An acidic, largely polar surface poses a chemical problem: a binder must displace water from carboxylates and backbone groups and replace the hydrogen bonds they lose. The site considered here, on a FimD/PapC C-terminal domain-containing protein from Pseudomonas, mixes such groups with scattered nonpolar side chains.

Target sequence: MVKAGFSARKVQRLVITARNSDGEPLPFGAQVSDATGKPLGIVGQAGQFMLGTTHNIQILHVRWGEKPAEQCQLHLDADSQPEEQGYQIRESACL

Starting antibody Fv: VH: EVQLEQSGAELMKPGASVKISCKATGYVSIYIPMEWIKQRPGHSLEWIGEIYPSNGVTYYNEKVKGKVTFTADASSNTAYMQLSSLTSEDSAVYYCARGDNGLAYWGQGTTLTVSS VL: DIELTQSPATLSVTPGDSVSLSCRASQSIDVSLHWYQQKSHESPRLLIKYVSHSSSGIPSRFSGSGSGTDFTLSINSVETEDFGVYFCQQRQKRPYTFGGGTKLDIK

Structure prediction before any mutation:
């Protein structure tokens, strides 16, 4: 058995493109948090945002106003996704 | 609206190979995988695996390792599943499907019959 | 592999009845459970995603509940177009397995 390398805790980098149930990108500036409310990022152009984490995150909360219609949840499958140039690239509908 | 169009039914002999295609039209993201599902008559649905068109990465159900090969041509929005060394156990309807929150889009199915 | 056990295998009902279909996972899948309907000679149709979120165009009489290992699809006041086979699928861990199905028949 060959043991590779030295380890340090790695940040998993994700690029996520999020859309509402109508297929439209989420609003620019929408706030992204984890299930506990910890801020993780902000939605940019075309519904896209980036985040880094050392944990497997399955649910993201996205909010751009106080009304129920101005919030949604992104569900990320638990299995690893393929990486592109050092990032996991995902697309998901926000529910 | 995404639509998935699969190639037509196949009648094959044992030992042969067959390649089934699935073309996506409408909005098509190369970062959402194309998934393949097998359904034998009177059986449930069986997940075969998936391919990510963006980089060609594949994941296979271990039960089909060595039997199935996925490829994709992102320029034509077409994914392919090749089955090799066909046996009667490969006779089934094969679906391509995709979606980001469950499989919202399904092809019409391709019936494969393997008969000596 | 994560096994999904659906029960009952067949459920015979009269239109207007309300029914519940069960899906039990061999280990926790949190809320990564989706429901499909398949009518004779058709492709499956996504009904419910992530336990309780209706897919586009699904009638409100379909609803889902559960978490962890025990999940339920409920149909309030079954209509004649609802007869067919219902499958659950987990997407927590590859391979993304399906249950054996519940056939909803007219009585």
């Amino acid at each position: 058995m060959v043991k590779a390398g030295f380890s340090a805790r790695k940040v998993q980098r994700l690029v996520i493109t999020a859309r509402n149930s109508d297929g439209e990108p989420l609003p620019f500036g929408a706030q992204v948090s984890d299930a506990t409310g910890k801020p993780l990022g902000i939605v940019g152009q075309a519904g896209q945002f980036m985040l880094g984490t050392t944990h497997n995150i399955q649910i993201l909360h996205v909010r751009w106003g106080e009304k129920p219609a101005e919030q949604c949840q992104l569900h990320l499958d638990a299995d690893s996704q393929p990486e592109e140039q050092g990032y996991q690239i995902r697309e998901s509908a926000c529910l | 609206e995404v639509q998935l169009e699969q190639s037509g039914a196949e009648l094959m002999k044992p030992g042969a190979s067959v390649k089934i295609s699935c073309k996506a039209t409408g909005y098509v993201s190369i970062y959402i995988p194309m998934e393949w599902i097998k359904q034998r008559p009177g059986h449930s649905l069986e997940w075969i695996g998936e391919i990510y068109p963006s980089n060609g990465v594949t994941y296979y159900n271990e039960k089909v390792k060595g039997k199935v090969t996925f490829t994709a041509d992102a320029s034509s929005n077409t994914a392919y599943m090749q089955l090799s060394s066909l046996t009667s156990e490969d006779s089934a309807v094969y679906y391509c499907a995709r979606g980001d929150n469950g499989l919202a889009y399904w092809g019409q199915g391709t019936t494969l019959t393997v008969s000596s | 592999d994560i096994e999904l056990t659906q029960s009952p295998a067949t459920l015979s009902v009269t239109p207007g009845d309300s029914v519940s279909l069960s899906c039990r996972a061999s280990q926790s899948i949190d809320v990564s459970l989706h429901w499909y309907q398949q009518k004779s000679h058709e492709s499956p149709r996504l009904l419910i995603k992530y336990v309780s979120h209706s897919s586009s165009g699904i009638p409100s009489r379909f609803s889902g509940s559960g978490s962890g290992t025990d999940f339920t699809l409920s149909i309030n006041s079954v209509e004649t177009e609802d007869f067919g086979v219902y499958f659950c699928q987990q997407r927590q861990k590859r391979p993304y397995t399906f249950g054996g199905g519940t056939k909803l028949d007219i009585k």

All structures and outcomes here are computed predictions, not laboratory measurements. H: and L: mark the binder's heavy and light chains, each numbered sequentially, and unprefixed residues belong to the target. Each trial is compared with the parent sequence, the best design so far.

## Trial 1

The mutations are N to G at position H:55, D to H at H:100, and K to R at L:93. Predicted binding is stronger, and this becomes the parent sequence.

In CDR-H3, H:D100 touches S92 and hydrogen bonds to the A93 backbone, whereas histidine rests against E91. Removing a negative charge beside that glutamate plausibly helps, though no mutation is isolated. H:G55 gives up a hydrogen bond to E84, L:93 still only grazes D79, and L:Y96 gains a hydrogen bond to D79.

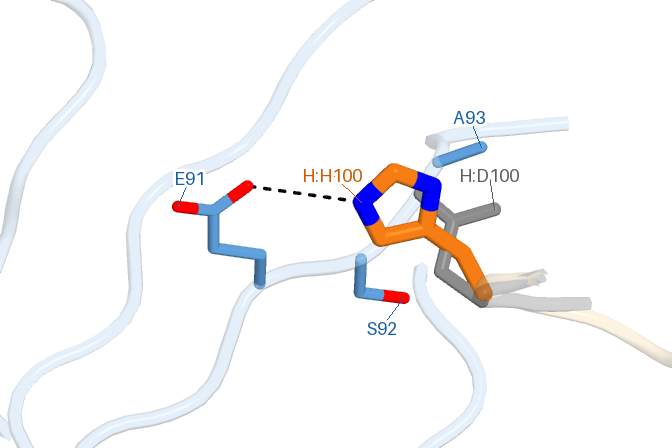
D (gray) to H (orange) at H:100, with target E91, S92 and A93 in blue. These views use one predicted model apiece and draw its polar contacts as dashes; the text counts only contacts that most of the models share.

## Trial 2

Combining Y to E at position H:59, R to L at L:91, and R to Q at L:94 is computed to be strongly unfavorable.

In the parent, H:Y59 lies against P82, L:R91 grazes D77, and L:R94 forms a salt bridge with D79. The variant cannot be placed reliably, but losing positive charges while adding a negative one probably suits this acidic loop poorly.

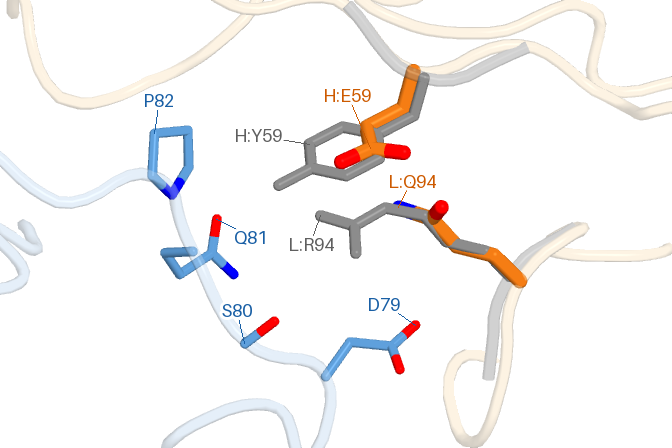
R to Q at L:94 and Y to E at H:59, overlaid on the parent pose near D79 and P82.

## Trial 3

Q to N at position L:92 accompanies Y to S at L:96. The pair is predicted to be highly beneficial and is carried forward.

In CDR-L3, the shorter amide keeps glutamine's hydrogen bond to Q58 and adds one to the A78 backbone, while its own backbone pairs with those of A78 and D79. L:S96 loses the tyrosine's bond to D79. Elsewhere, H:Y31 gains a hydrogen bond to E84 and H:Y52 loses one to Q81. A closer fit between the loops may explain the gain, but either mutation could contribute.

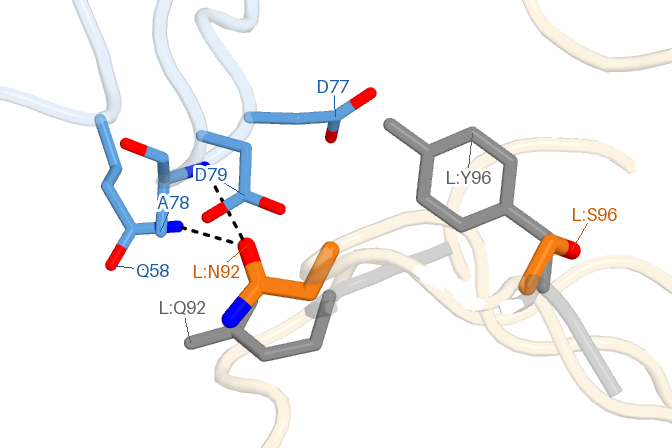
Q to N at L:92 and Y to S at L:96, with Q58, A78 and D79.

## Trial 4

With V to I at position H:57 and Y to T at H:59, predicted binding is much weaker.

Both original CDR-H2 residues rest against P82. No dependable pose emerges, but threonine probably cannot replace the broad aromatic face that suits a proline ring, and isoleucine may crowd the contact.

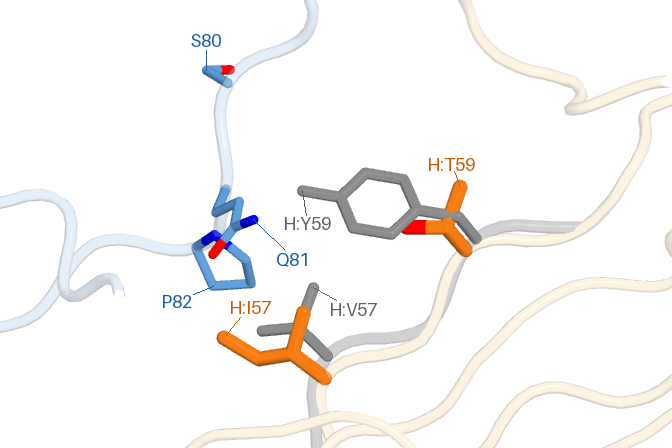
Y to T at H:59 and V to I at H:57, overlaid on the parent pose near P82.

## Trial 5

Y to F at position H:52 and Y to D at H:59 are together predicted to be highly deleterious.

H:Y52 covers Q81 and P82, and H:Y59 also meets P82. The new contacts are uncertain. Phenylalanine keeps a ring, whereas aspartate offers charge to a nonpolar surface, making it the likelier, though unproven, cause.

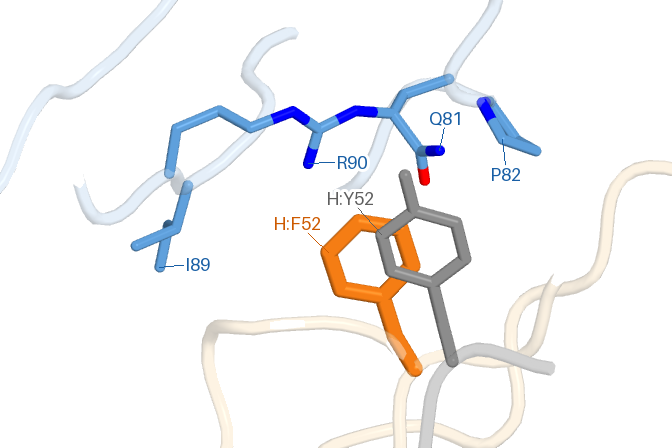
Y to F at H:52, with Q81 and P82.

## Trial 6

This trial combines H to Q at position H:100, N to L at L:92, and R to K at L:93. Predicted binding is far weaker.

Leucine touches D77 and A78 but makes none of asparagine's hydrogen bonds. Lysine keeps the charge yet loses the D79 salt bridge that L:R93 forms in this parent. H:Q100 still touches E91, without the hydrogen bond histidine now makes there. These polar losses probably add up.

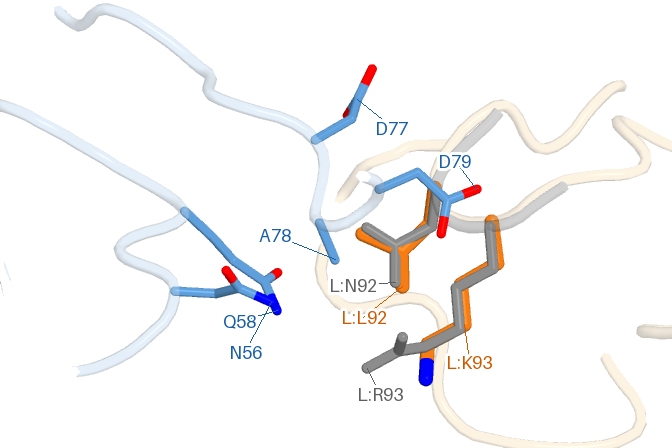
N to L at L:92 and R to K at L:93, with Q58, A78 and D79.

## Trial 7

Pairing Y to M at position H:52 with N to E at L:92 is computed to be very unfavorable.

The resulting geometry is unreliable. By inference, methionine removes the ring over Q81 and P82, while glutamate replaces a hydrogen bond donor with negative charge near D77 and D79.

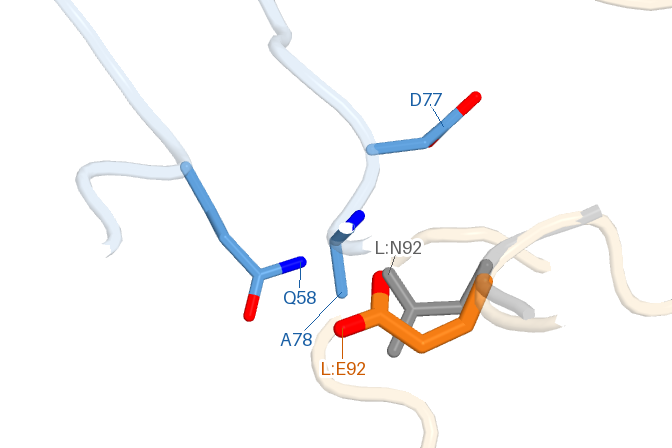
N to E at L:92, overlaid on the parent pose near Q58, D77 and A78.

## Trial 8

H to Q at position H:100 and N to L at L:92 return, joined by V to I at L:31. Predicted binding is much weaker.

Valine only grazes H75, while isoleucine contacts both H75 and I59. However, H:Q100 loses E91, and L:L92 retains backbone pairing with A78 but loses the Q58 bond. The L:R94 salt bridge also disappears. Extra nonpolar contact apparently cannot compensate.

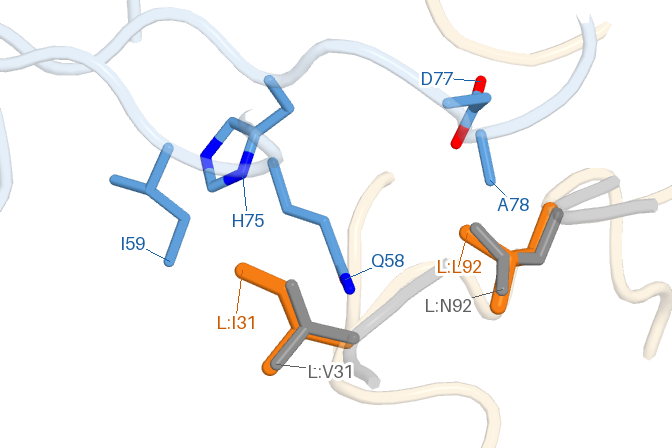
N to L at L:92 and V to I at L:31, with Q58, I59, H75 and A78.

## Trial 9

The mutations are Y to Q at position H:31, Y to R at L:50, and R to Q at L:94. The set is predicted to be strongly deleterious.

Both tyrosines have dual roles: H:Y31 bonds to E84 and touches I89, while L:Y50 bonds to D77 and lies against H75 and L95. The variant has no trustworthy placement, but flexible polar chains may fail to fill both roles, and L:Q94 cannot form a salt bridge.

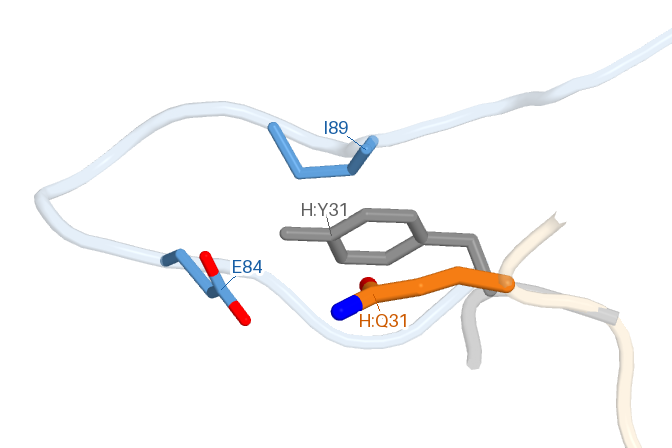
Y to Q at H:31, overlaid on the parent pose near E84 and I89.

## Trial 10

Y to K at position H:31 plus R to S at L:94 is computed to be highly unfavorable.

Lysine could in principle pair with E84, but the complex is too uncertain to show this. Losing both the ring against I89 and a charge facing D79 is a plausible cost.

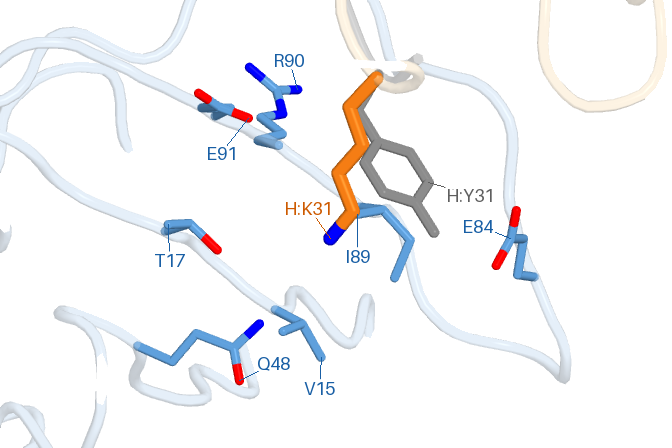
Y to K at H:31, overlaid on the parent pose near E84, I89 and E91.

## Trial 11

After Y to I at position H:52 and R to H at L:94, predicted binding is far weaker.

New contacts cannot be assigned. Histidine, shorter and mostly neutral, probably cannot reproduce arginine's bonds to D79 and the S80 backbone, and isoleucine offers P82 no aromatic face.

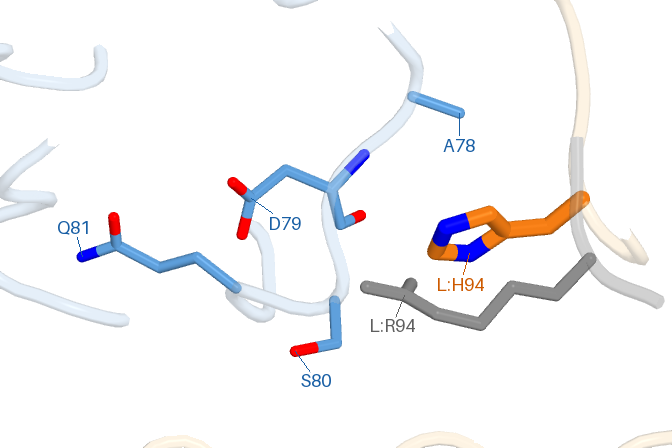
R to H at L:94, with D79 and S80.

## Trial 12

H to I at position H:100, N to Q at L:92, and R to K at L:93 are jointly predicted to be very deleterious.

Isoleucine preserves contact with E91, S92 and A93 but loses the E91 hydrogen bond. Glutamine keeps the Q58 bond and backbone pairing with A78, but not with D79, and lysine again loses the salt bridge. Similar size or charge appears insufficient here.

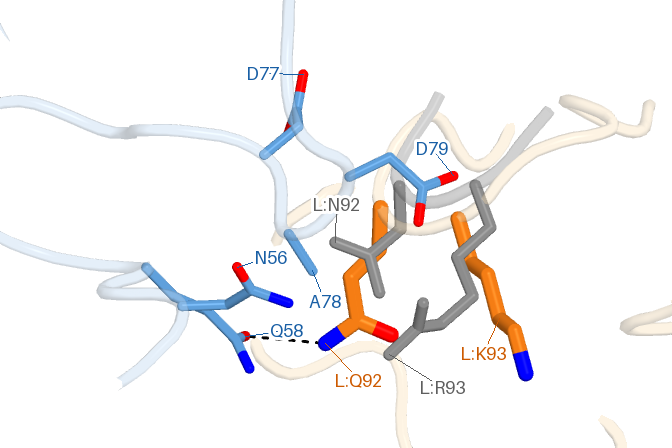
N to Q at L:92 and R to K at L:93, with Q58, A78 and D79.

## Trial 13

D to N at position L:30 comes with N to P at L:92. The combination is computed to be strongly unfavorable.

L:30 goes from touching Q58 to hydrogen bonding with it. Proline, lacking a backbone NH, merely rests against D77 and loses asparagine's bonds. The disturbance seems to spread: H:Y31 and H:H100 lose their bonds to E84 and E91, although H:Y52 regains its bond to Q81.

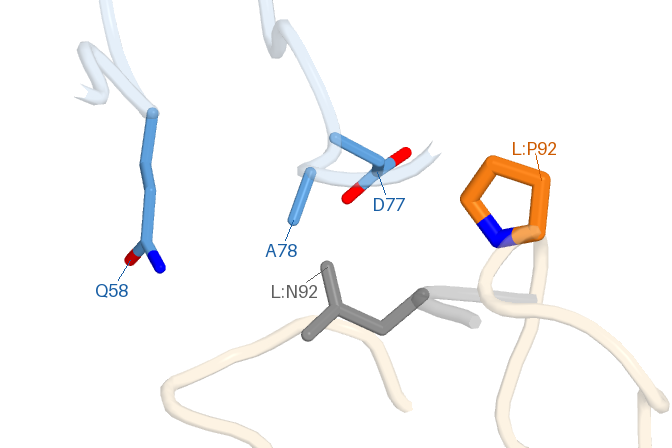
N to P at L:92, with Q58, D77 and A78.

## Trial 14

With S to G at position H:54 and Y to H at L:50, predicted binding is much weaker.

H:S54 only brushes E84, whereas L:Y50 spans H75, D77 and L95. The smaller ring may fall short and glycine may loosen CDR-H2, but the pose is too doubtful to decide.

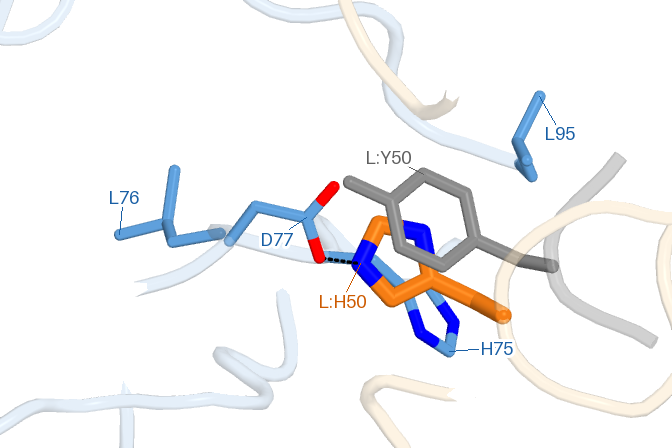
Y to H at L:50, with H75, D77 and L95.

## Trial 15

Y to A at position H:52, H to I at H:100, and Y to M at L:50 are together computed to be very unfavorable.

Rings that meet P82, E91 and D77, respectively, all become nonaromatic and nonpolar. Lost packing and hydrogen bonding are likely causes, although no reliable arrangement is predicted.

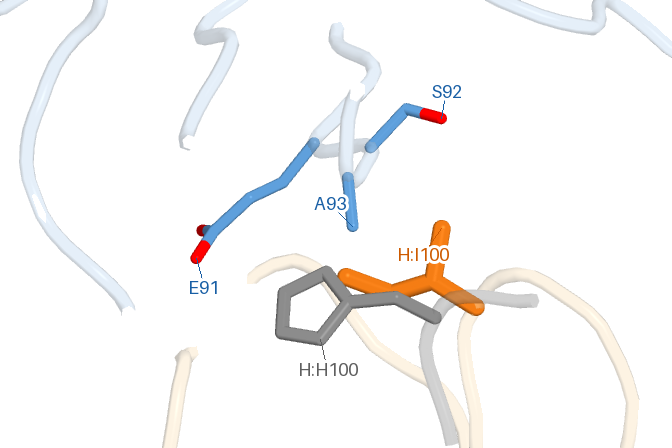
H to I at H:100, overlaid on the parent pose near E91, S92 and A93.

## Trial 16

The mutations are Y to F at position H:27, H to F at H:100, and R to D at L:94. This variant is predicted to be highly deleterious.

Its binding mode is unresolved. Neither phenylalanine side chain can hydrogen bond to E91 as its predecessor does, and aspartate probably turns attraction to D79 into repulsion.

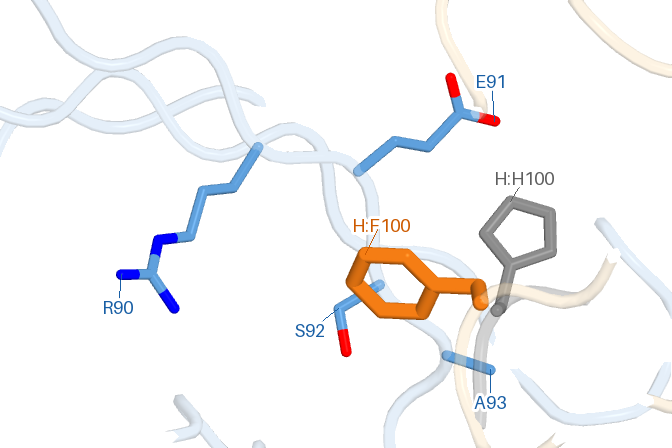
H to F at H:100, with E91, S92 and A93.

## What the predictions favor

The best design comes from trial 3: VH: EVQLEQSGAELMKPGASVKISCKATGYVSIYIPMEWIKQRPGHSLEWIGEIYPSGGVTYYNEKVKGKVTFTADASSNTAYMQLSSLTSEDSAVYYCARGHNGLAYWGQGTTLTVSS VL: DIELTQSPATLSVTPGDSVSLSCRASQSIDVSLHWYQQKSHESPRLLIKYVSHSSSGIPSRFSGSGSGTDFTLSINSVETEDFGVYFCQQRNRRPSTFGGGTKLDIK

It carries H:G55, H:H100, L:N92, L:R93 and L:S96. Its predicted binding is much stronger than the starting design's, with moderate confidence in the modelled interface.

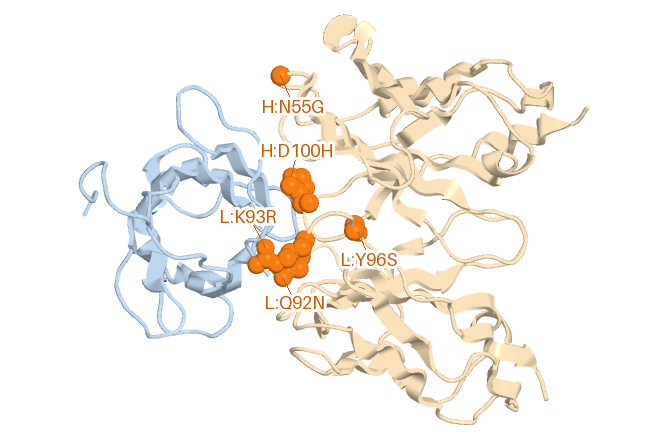
The final complex, with the target pale blue, the binder pale orange and mutated side chains as orange spheres.

The predictions favor a short amide at L:92, bonding to Q58 and the backbone around A78, followed by arginines at L:93 and L:94 facing D79. Around E91 they favor hydrogen bond donors: H:Y27, H:S29 and H:H100. Tyrosines suit the mixed polar and nonpolar patches, with H:Y31 at E84 and I89, H:Y52 and H:Y59 at P82, and L:Y50 across H75, D77 and L95.

They disfavor adding carboxylates near the acidic loop, removing those rings or arginines, and trading hydrogen bonds for nonpolar bulk. Because every trial changes several residues, each preference for a single position remains an inference.